Engineer: The target is a DNA-binding response regulator from Bacteroidales.

Target sequence: MRKIALIDVSSLESLAIRSILEGYPGVHARNFVSLDEIRGTDDSFECFIASVEELLRNLDFFLPRRNRVVAISRETGHSASGFATIGKDTDLTEILTVFDRILNKNNGNDENGELTARETEVLKELVSGLTVKEIADRLCISPSTVITHRKNISSKLGIRSISGLSLYALMNGII

Starting minibinder sequence: SRKEELYEKILEIYLFMEEVQQEALKIVEGLTPEENKDLFKAMKKFREASQRIIESLKKEIAQ

Computed backbone of the complex, before any changes:
């Protein structure tokens, strides 16, 4: 089941969005008044459709998930740069293109840049200078599992060198 | 509105931090960790200063 969160979306907007979602098998939308209603709950939502107001209020949450977010803009000139946005002047073809990209792009392993909790732990130890064996011992996993995590980290981030991974960890508050 | 303007400034700062990170990645990939030591220190200071500005804007919004 593909779950979509609709956050601070009006009844009319929800009806239109749900009509579009009928073209995508297995998709189920849930409405929420604000992001606060889903904080601390199951983070199983594949995509988020949110008002610009809710998005801007919660940038800490939405920015890392930017490739899975659609912003709903209700006022001319009210935008969220860097996010896919649908406004009152967006034509139907563009709206459908946005939803197709979000719903087809996020299927499977196309989520670049989102590390799992375990991958974040491995990254932290790796940039601290620990060897694969030392990381494996500290995290109580096999060395081959550490190597797999390292490969996944590099693939998700598009960064191969230890210097690049160190910069990423520093700039993203991992270290 | 004033709150909306402040939120948009916060977004611009986050996007600029991402841009600076991407440019710095190009430099660090060609150097060793030791050669990057001073750049890492500068980038840490940049991230911390940027976060302080963001927090100040968030406090202004909360008022």
């Amino acid at each position: 089941m593909r779950k979509i969160a609709l956050i601070d979306v009006s009844s009319l907007e929800s009806l239109a969005i749900r009509s579009i979602l009928e073209g995508y098998p297995g998709v189920h939308a849930r409405n929420f008044v604000s992001l606060d209603e889903i904080r601390g709950t199951d983070d199983s939502f594949e995509c988020f459709i949110a008002s610009v107001e809710e998005l801007l209020r919660n940038l800490d949450f939405f920015l890392p998930r930017r490739n899975r977010v659609v912003a709903i803009s209700r006022e001319t000139g009210h935008s969220a740069s860097g996010f896919a946005t649908i406004g009152k002047d967006t034509d139907l073809t563009e709206i459908l293109t946005v939803f197709d990209r979000i719903l087809n792009k996020n299927n499977g392993n196309d989520e670049n840049g989102e590390l799992t909790a375990r991958e974040t732990e491995v990254l932290k130890e790796l940039v601290s200078g620990l060897t694969v064996k030392e990381i494996a011992d500290r995290l109580c996993i096999s060395p081959s599992t550490v190597i797999t995590h390292r490969k996944n980290i590099s693939s998700k981030l598009g960064i191969r060198s230890i210097s690049g991974l160190s910069l990423y960890a520093l700039m993203n508050g991992i270290i | 509105s004033r709150k909306e303007e402040l939120y948009e400034k916060i977004l611009e700062i986050y996007l600029f931090m991402e841009e600076v990170q991407q440019e710095a990645l190009k430099i660090v990939e060609g150097l060793t960790p030791e050669e990057n030591k001073d750049l890492f220190k500068a980038m840490k200071k940049f991230r911390e200063a940027s976060q302080r500005i963001i927090e100040s804007l968030k406090k202004e919004i909360a008022q």

Analyst: Every structure and outcome here is a computational prediction, not a measurement.

Engineer: What does changing the binder's valine 28 to isoleucine and phenylalanine 40 to glycine do to the interaction?

Analyst: It loosens the predicted interaction greatly, so the starting design stays. Val28 and Phe40 both lie against target Ser163 and Leu167, with Phe40 also reaching Ser166, but the variant has no reliable pose. Glycine removes the ring and tends to destabilize helices, a plausible cause, though the pair does not isolate it.

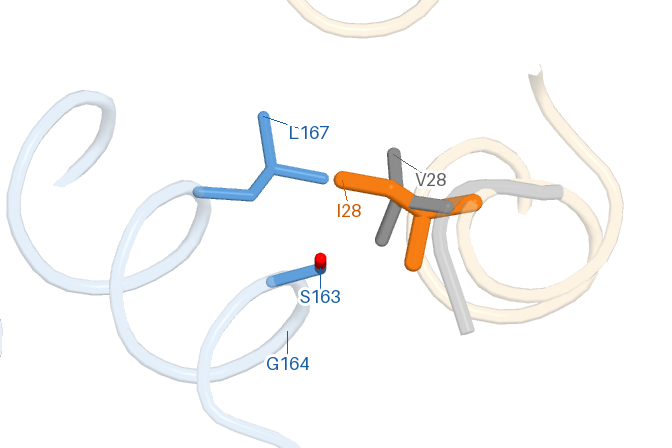
Valine 28 to isoleucine, with the old side chain gray, the new one orange, and target Ser163, Gly164 and Leu167 blue. These views use one predicted model apiece and draw its polar contacts as dashes; the text goes by what most predictions agree on, which may be fewer bonds.

Engineer: Glutamate 4 to lysine with phenylalanine 40 to methionine: gain, loss, or wash?

Analyst: A large predicted loss, and neither is kept. Binder Glu4 rests on target His78, near the like charges of Glu53 and Glu75. Lysine might suit those acids, but the variant cannot be placed with confidence. Losing the binder's Phe40 ring is again a suspect.

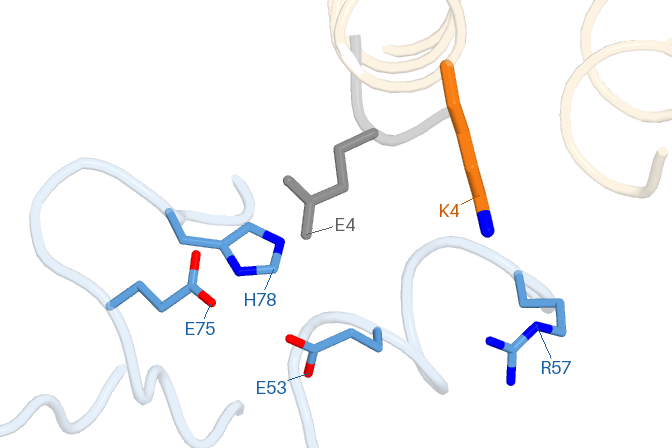
Glutamate 4 to lysine, laid onto the earlier design's pose, with target Glu53, Arg57, Glu75 and His78.

Engineer: Does the isoleucine 10 to phenylalanine variant improve binding?

Analyst: No, predicted binding is about the same, so isoleucine stays. It only grazes target Leu59, whereas the ring lies against Leu59 and Leu63. Binder Glu4 also leaves its acidic neighbours and hydrogen bonds to the target backbone, but these changes bring no clear benefit.

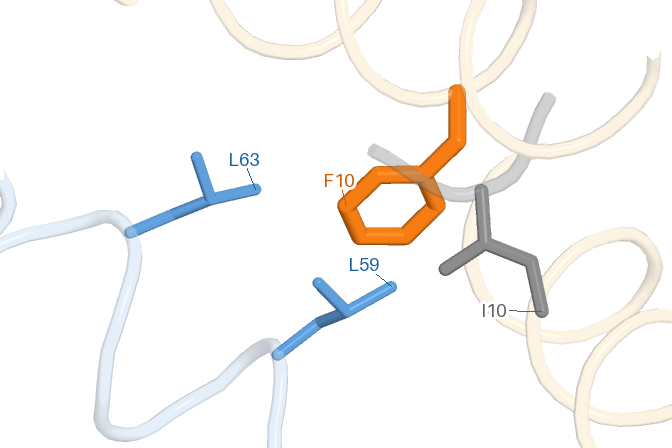
Isoleucine 10 to phenylalanine, with target Leu59 and Leu63.

Engineer: Would the binder bind better or worse after asparagine 36 to aspartate and phenylalanine 40 to isoleucine?

Analyst: Worse, by prediction, and both are dropped. On the binder's second helix, Asp36 gains a hydrogen bond to target Ser163, but Ile40 only skims the surface and loses the packing against target Leu167. The shorter, branched side chain probably cannot fill the ring's space.

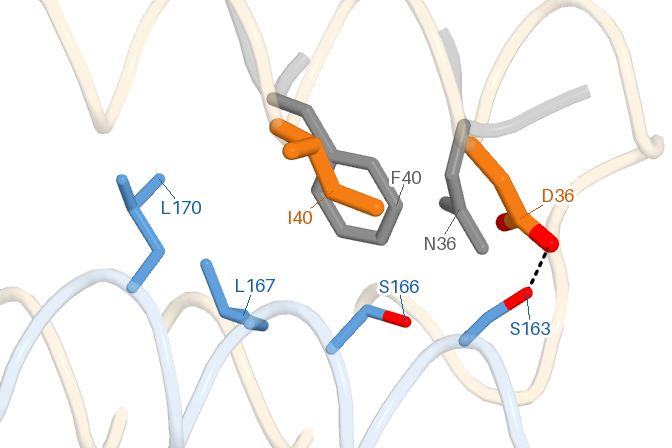
Phenylalanine 40 to isoleucine and asparagine 36 to aspartate, with target Ser163, Ser166, Leu167 and Leu170.

Engineer: Does methionine 17 to isoleucine make this a better binder?

Analyst: No, it is predicted to be much the same, and methionine stays. Either side chain only brushes target Met171 from the binder's first helix, which may be why the swap matters little.

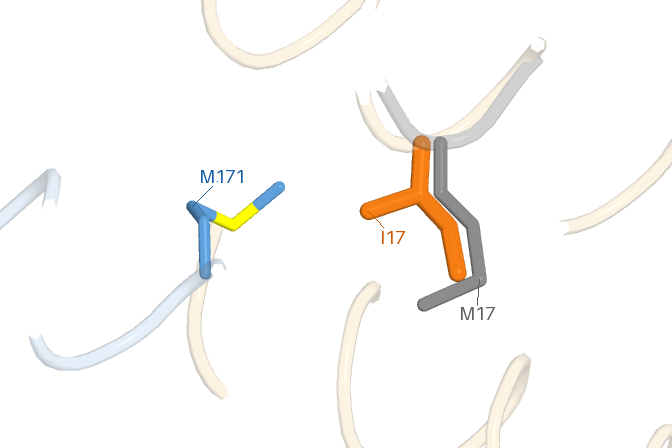
Methionine 17 to isoleucine, with target Met171.

Engineer: Does glutamate 29 to glutamine give better affinity than the best design so far?

Analyst: No, about equal predicted affinity, so it is not kept. Binder Glu29 hydrogen bonds to target Ser161, while glutamine sits loosely beside it. That bond seems to contribute little in this design.

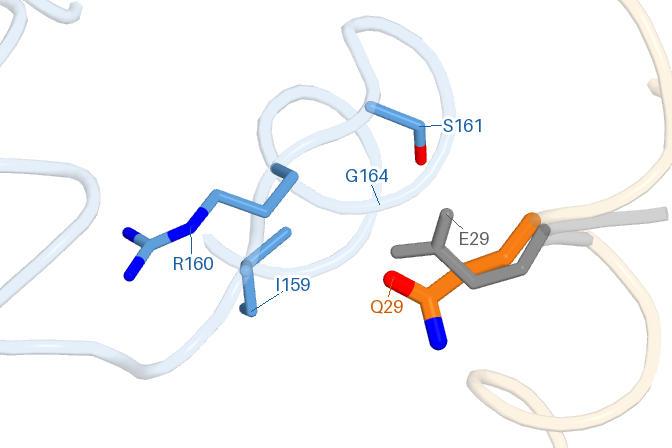
Glutamate 29 to glutamine, with target Ile159, Arg160, Ser161 and Gly164.

Engineer: Say what valine 28 to isoleucine with glutamate 29 to aspartate does to the interaction.

Analyst: It tightens the modelled interaction, and this becomes the best design so far. Ile28 keeps valine's contacts with target Ser163 and Leu167, and Asp29 keeps the hydrogen bond to target Ser161. Extra nonpolar bulk or a shorter acid may fit more snugly, but neither can be credited alone. Since isoleucine is acceptable here, glycine looks the likelier cause of the first variant's loss.

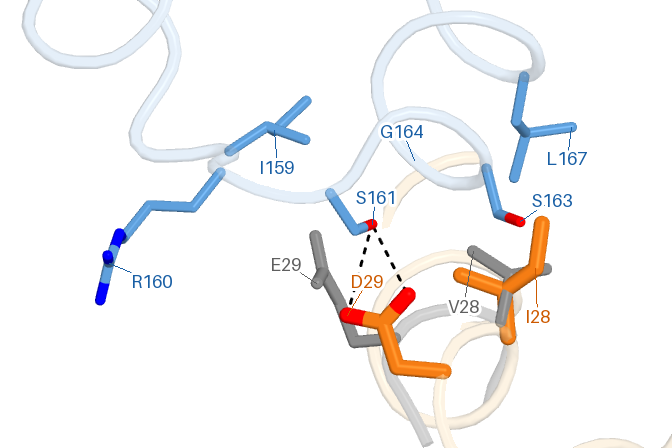
Valine 28 to isoleucine and glutamate 29 to aspartate, with target Ser161, Ser163 and Leu167.

Engineer: Quick check on leucine 15 to asparagine with arginine 47 to methionine: gain, loss, or wash?

Analyst: A predicted loss, so both are discarded. Asn15 trades leucine's packing against target Ser81 for hydrogen bonds to that residue's backbone and to target Arg66. Met47 still touches target Met171 but loses arginine's hydrogen bond to the Leu170 backbone. Either could be responsible, and the new bonds may not repay the cost of stripping water from asparagine.

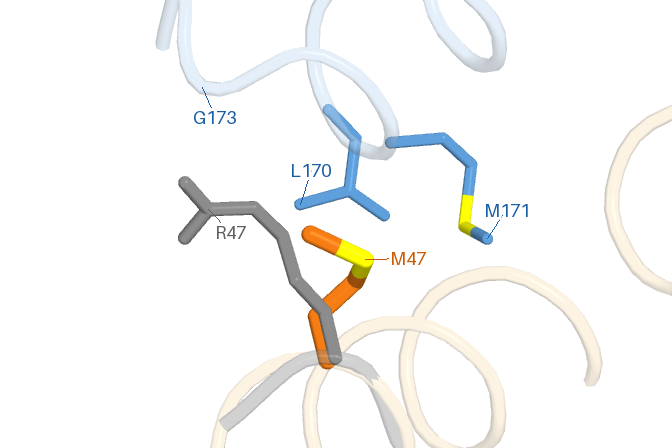
Arginine 47 to methionine, with target Leu170, Met171 and Gly173.

Engineer: Is the glutamate 4 to leucine variant an improvement?

Analyst: Yes, a predicted improvement, and it is carried forward. Glutamate hydrogen bonds to target His78 but sits near the negative Glu53. Leucine nestles against target Glu53, Leu56, Arg57 and His78, while binder Glu8 and the Ser1 backbone gain hydrogen bonds to that histidine. Better packing and less repulsion probably work together.

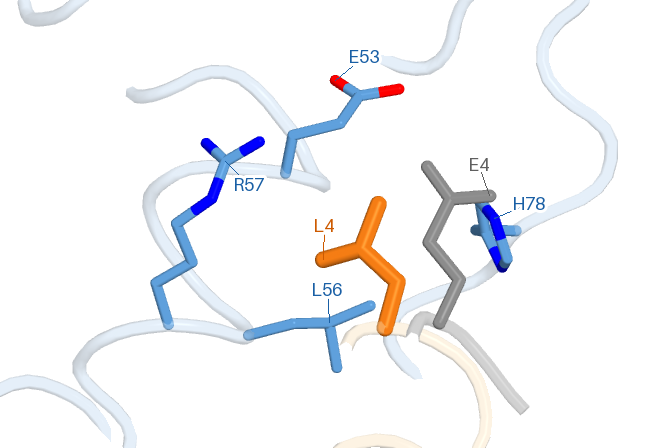
Glutamate 4 to leucine, with target Glu53, Leu56, Arg57 and His78.

Engineer: Would binding be better or worse after leucine 4 to tyrosine and arginine 47 to phenylalanine?

Analyst: Worse, the prediction says, so neither stays. Tyr4 hydrogen bonds to the target's Ser79 backbone but gives up packing against Glu53 and Arg57, and the binder's Ser1 and Glu8 lose their bonds to target His78. Phe47 cannot make arginine's bond to the target's Leu170 backbone. The cost could come from either site.

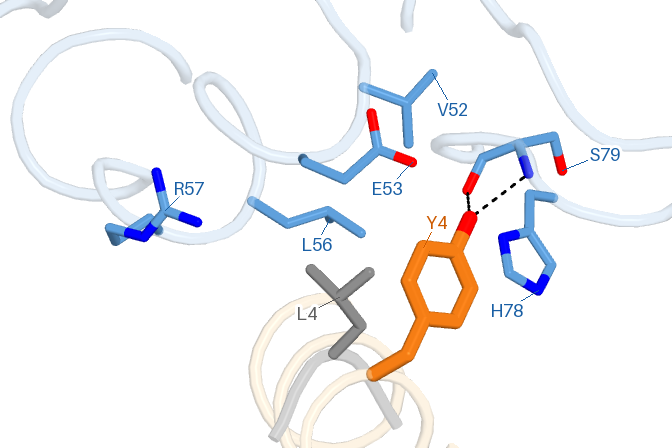
Leucine 4 to tyrosine, with target Glu53, Leu56, Arg57, His78 and Ser79.

Engineer: Does leucine 25 to isoleucine make a better binder?

Analyst: No, it is expected to bind similarly, and leucine stays. Both isomers cover target Ile159 and Leu167, which seems sufficient even without leucine's contact with target Gly164.

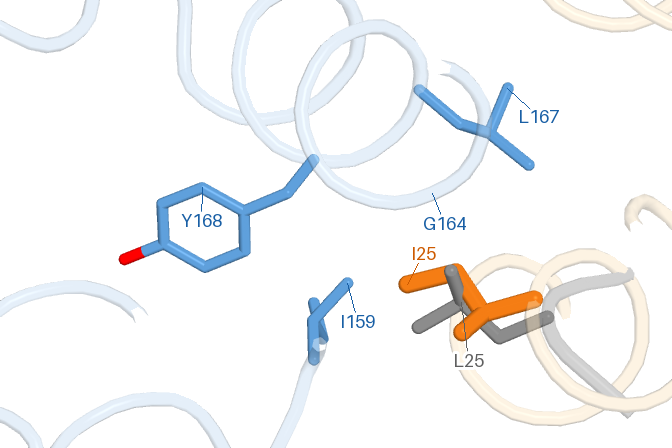
Leucine 25 to isoleucine, with target Ile159, Gly164, Leu167 and Tyr168.

Engineer: Does methionine 43 to glutamine give better affinity than the best design so far?

Analyst: No, far poorer predicted affinity, and it is rejected. Both side chains lie against target Leu167 and Met171, so the contacts alone do not explain it. Most likely glutamine buries a polar amide on a greasy patch without hydrogen bonds to compensate.

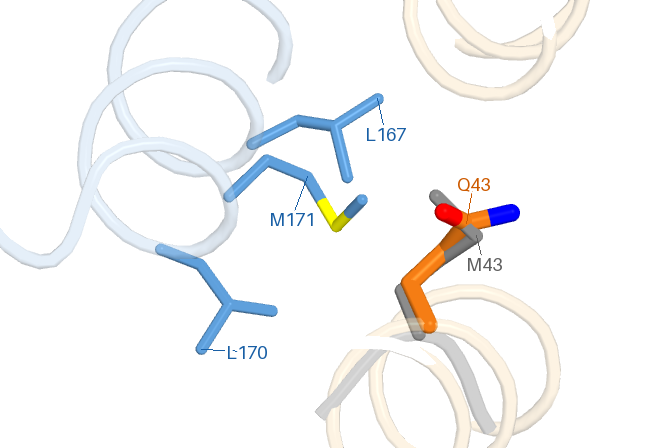
Methionine 43 to glutamine, with target Leu167, Leu170 and Met171.

Engineer: What does leucine 11 to valine do to the interaction?

Analyst: It loosens the computed interaction sharply, so leucine stays. From the binder's first helix, Leu11 reaches target Leu59, Ala80, Ser81 and Phe83. Valine picks up target Leu63 but loses Ala80 and Phe83, and binder Ser1 and Leu4 shed contacts too. Valine seems too short for this pocket.

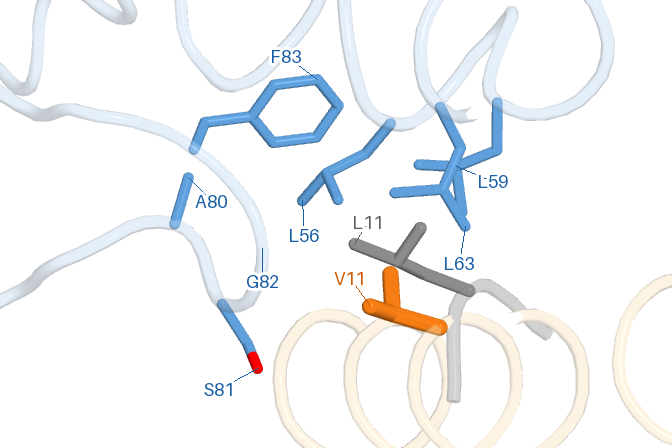
Leucine 11 to valine, with target Leu59, Leu63, Ala80, Ser81 and Phe83.

Engineer: Alanine 24 to methionine with arginine 47 to proline: gain, loss, or wash?

Analyst: A predicted loss, and both are dropped. Binder residue 24 hardly reaches target Leu167 either way. Pro47 keeps contact with target Met171 but loses the packing and backbone hydrogen bond at Leu170, and may distort the binder's second helix. Proline is the likelier cause, though it is not tested alone.

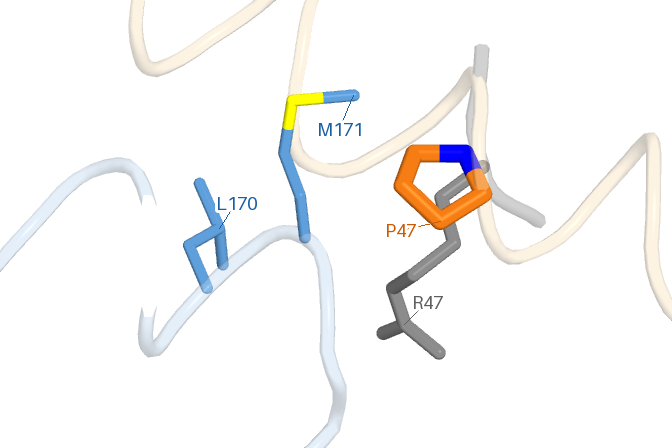
Arginine 47 to proline, with target Leu170 and Met171.

Engineer: Does the serine 1 to tyrosine variant improve binding?

Analyst: No, it is a predicted regression, so serine stays. At the binder's tip, the Ser1 backbone hydrogen bonds to target His78. Tyrosine merely grazes that histidine, perhaps because its bulk shifts the backbone out of position.

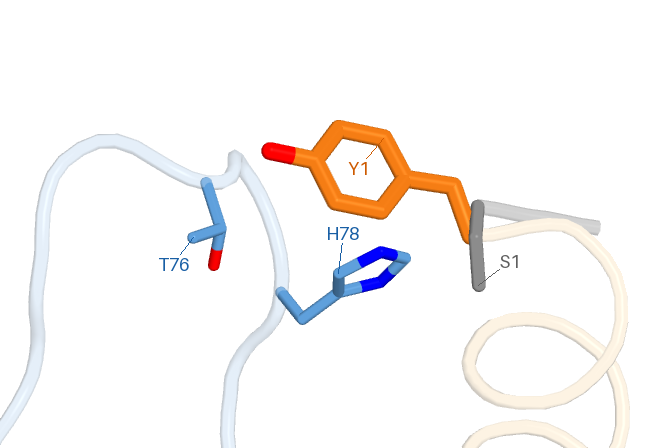
Serine 1 to tyrosine, with target Thr76 and His78.

Engineer: Would the binder bind better or worse after glutamine 21 to methionine?

Analyst: Better, by prediction, making this the best design so far. Glutamine touches target Met171 and hydrogen bonds to Asn172. Methionine gives up that bond but spreads across target Leu167, Tyr168 and Met171, and binder Met17 settles against Met171 too. This nonpolar patch appears to reward coverage more than a polar bond.

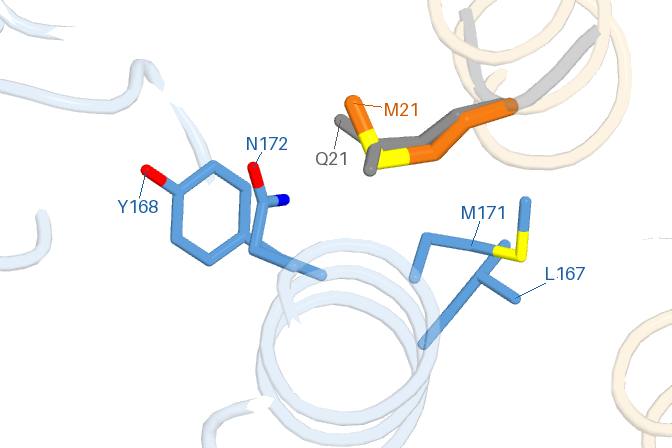
Glutamine 21 to methionine, with target Leu167, Tyr168, Met171 and Asn172.

Engineer: Does lysine 58 to arginine make this a better binder?

Analyst: No, predicted binding is essentially unchanged, and lysine stays. Arginine forms a salt bridge with target Asp60, which lysine scarcely reaches in this design. Competition from water may leave that bridge worth little.

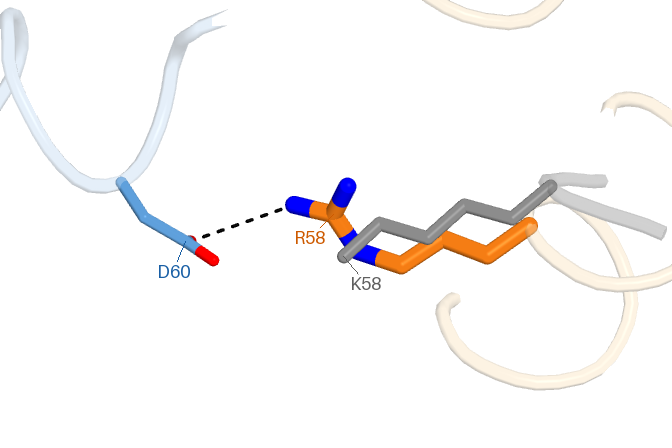
Lysine 58 to arginine, with target Asp60.

Engineer: Does tyrosine 14 to lysine give better affinity than the best design so far?

Analyst: No, about equal computed affinity, so tyrosine stays. Both rest against target Leu63, suggesting that lysine's hydrocarbon stem can stand in for the ring.

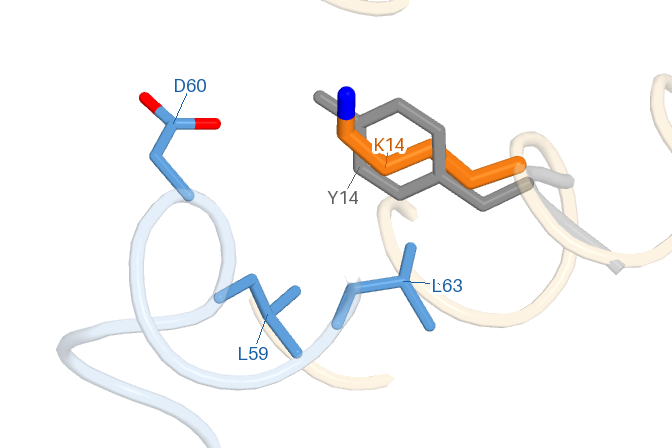
Tyrosine 14 to lysine, with target Leu59, Asp60 and Leu63.

Engineer: Which design is best overall?

Analyst: The one combining glutamate 4 to leucine, glutamine 21 to methionine, valine 28 to isoleucine and glutamate 29 to aspartate. It is predicted to bind far better than the start, with a confidently modelled interface.

Final sequence: SRKLELYEKILEIYLFMEEVMQEALKIIDGLTPEENKDLFKAMKKFREASQRIIESLKKEIAQ

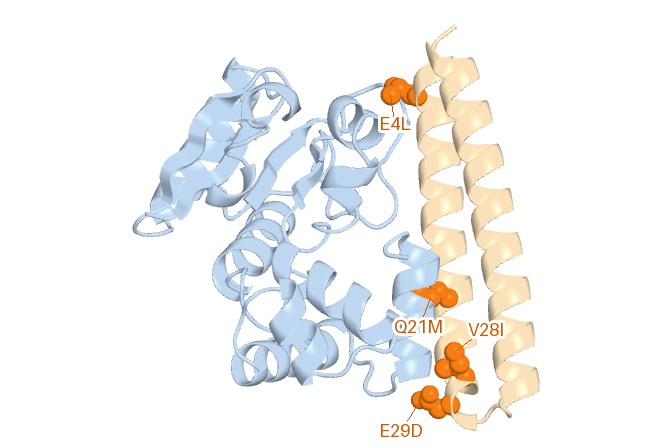
The final complex, with the target pale blue, the binder pale orange and side chains that differ from the start as orange spheres.

Engineer: What does this target want from a binder?

Analyst: The predictions favor nonpolar coverage of two patches. Around target Leu56, Leu59 and the loop from His78 to Phe83, they favor leucine at binder positions 4 and 11, with serine at 1. Along target Leu167 to Met171, they favor binder methionines at 21 and 43, leucine or isoleucine at 25, and Ile28 paired with Asp29, which bonds to target Ser161. They also support keeping the binder's Phe40 ring and Arg47's bond to the target backbone, though that evidence comes only from paired substitutions.

In the binder, they disfavor glutamate at 4, a shorter side chain at 11, a polar amide at 21 or 43, and a bulky ring at 1. Positions 10, 14, 17 and 58 tolerate the substitutions tried, but extra packing or a salt bridge there brings no predicted gain.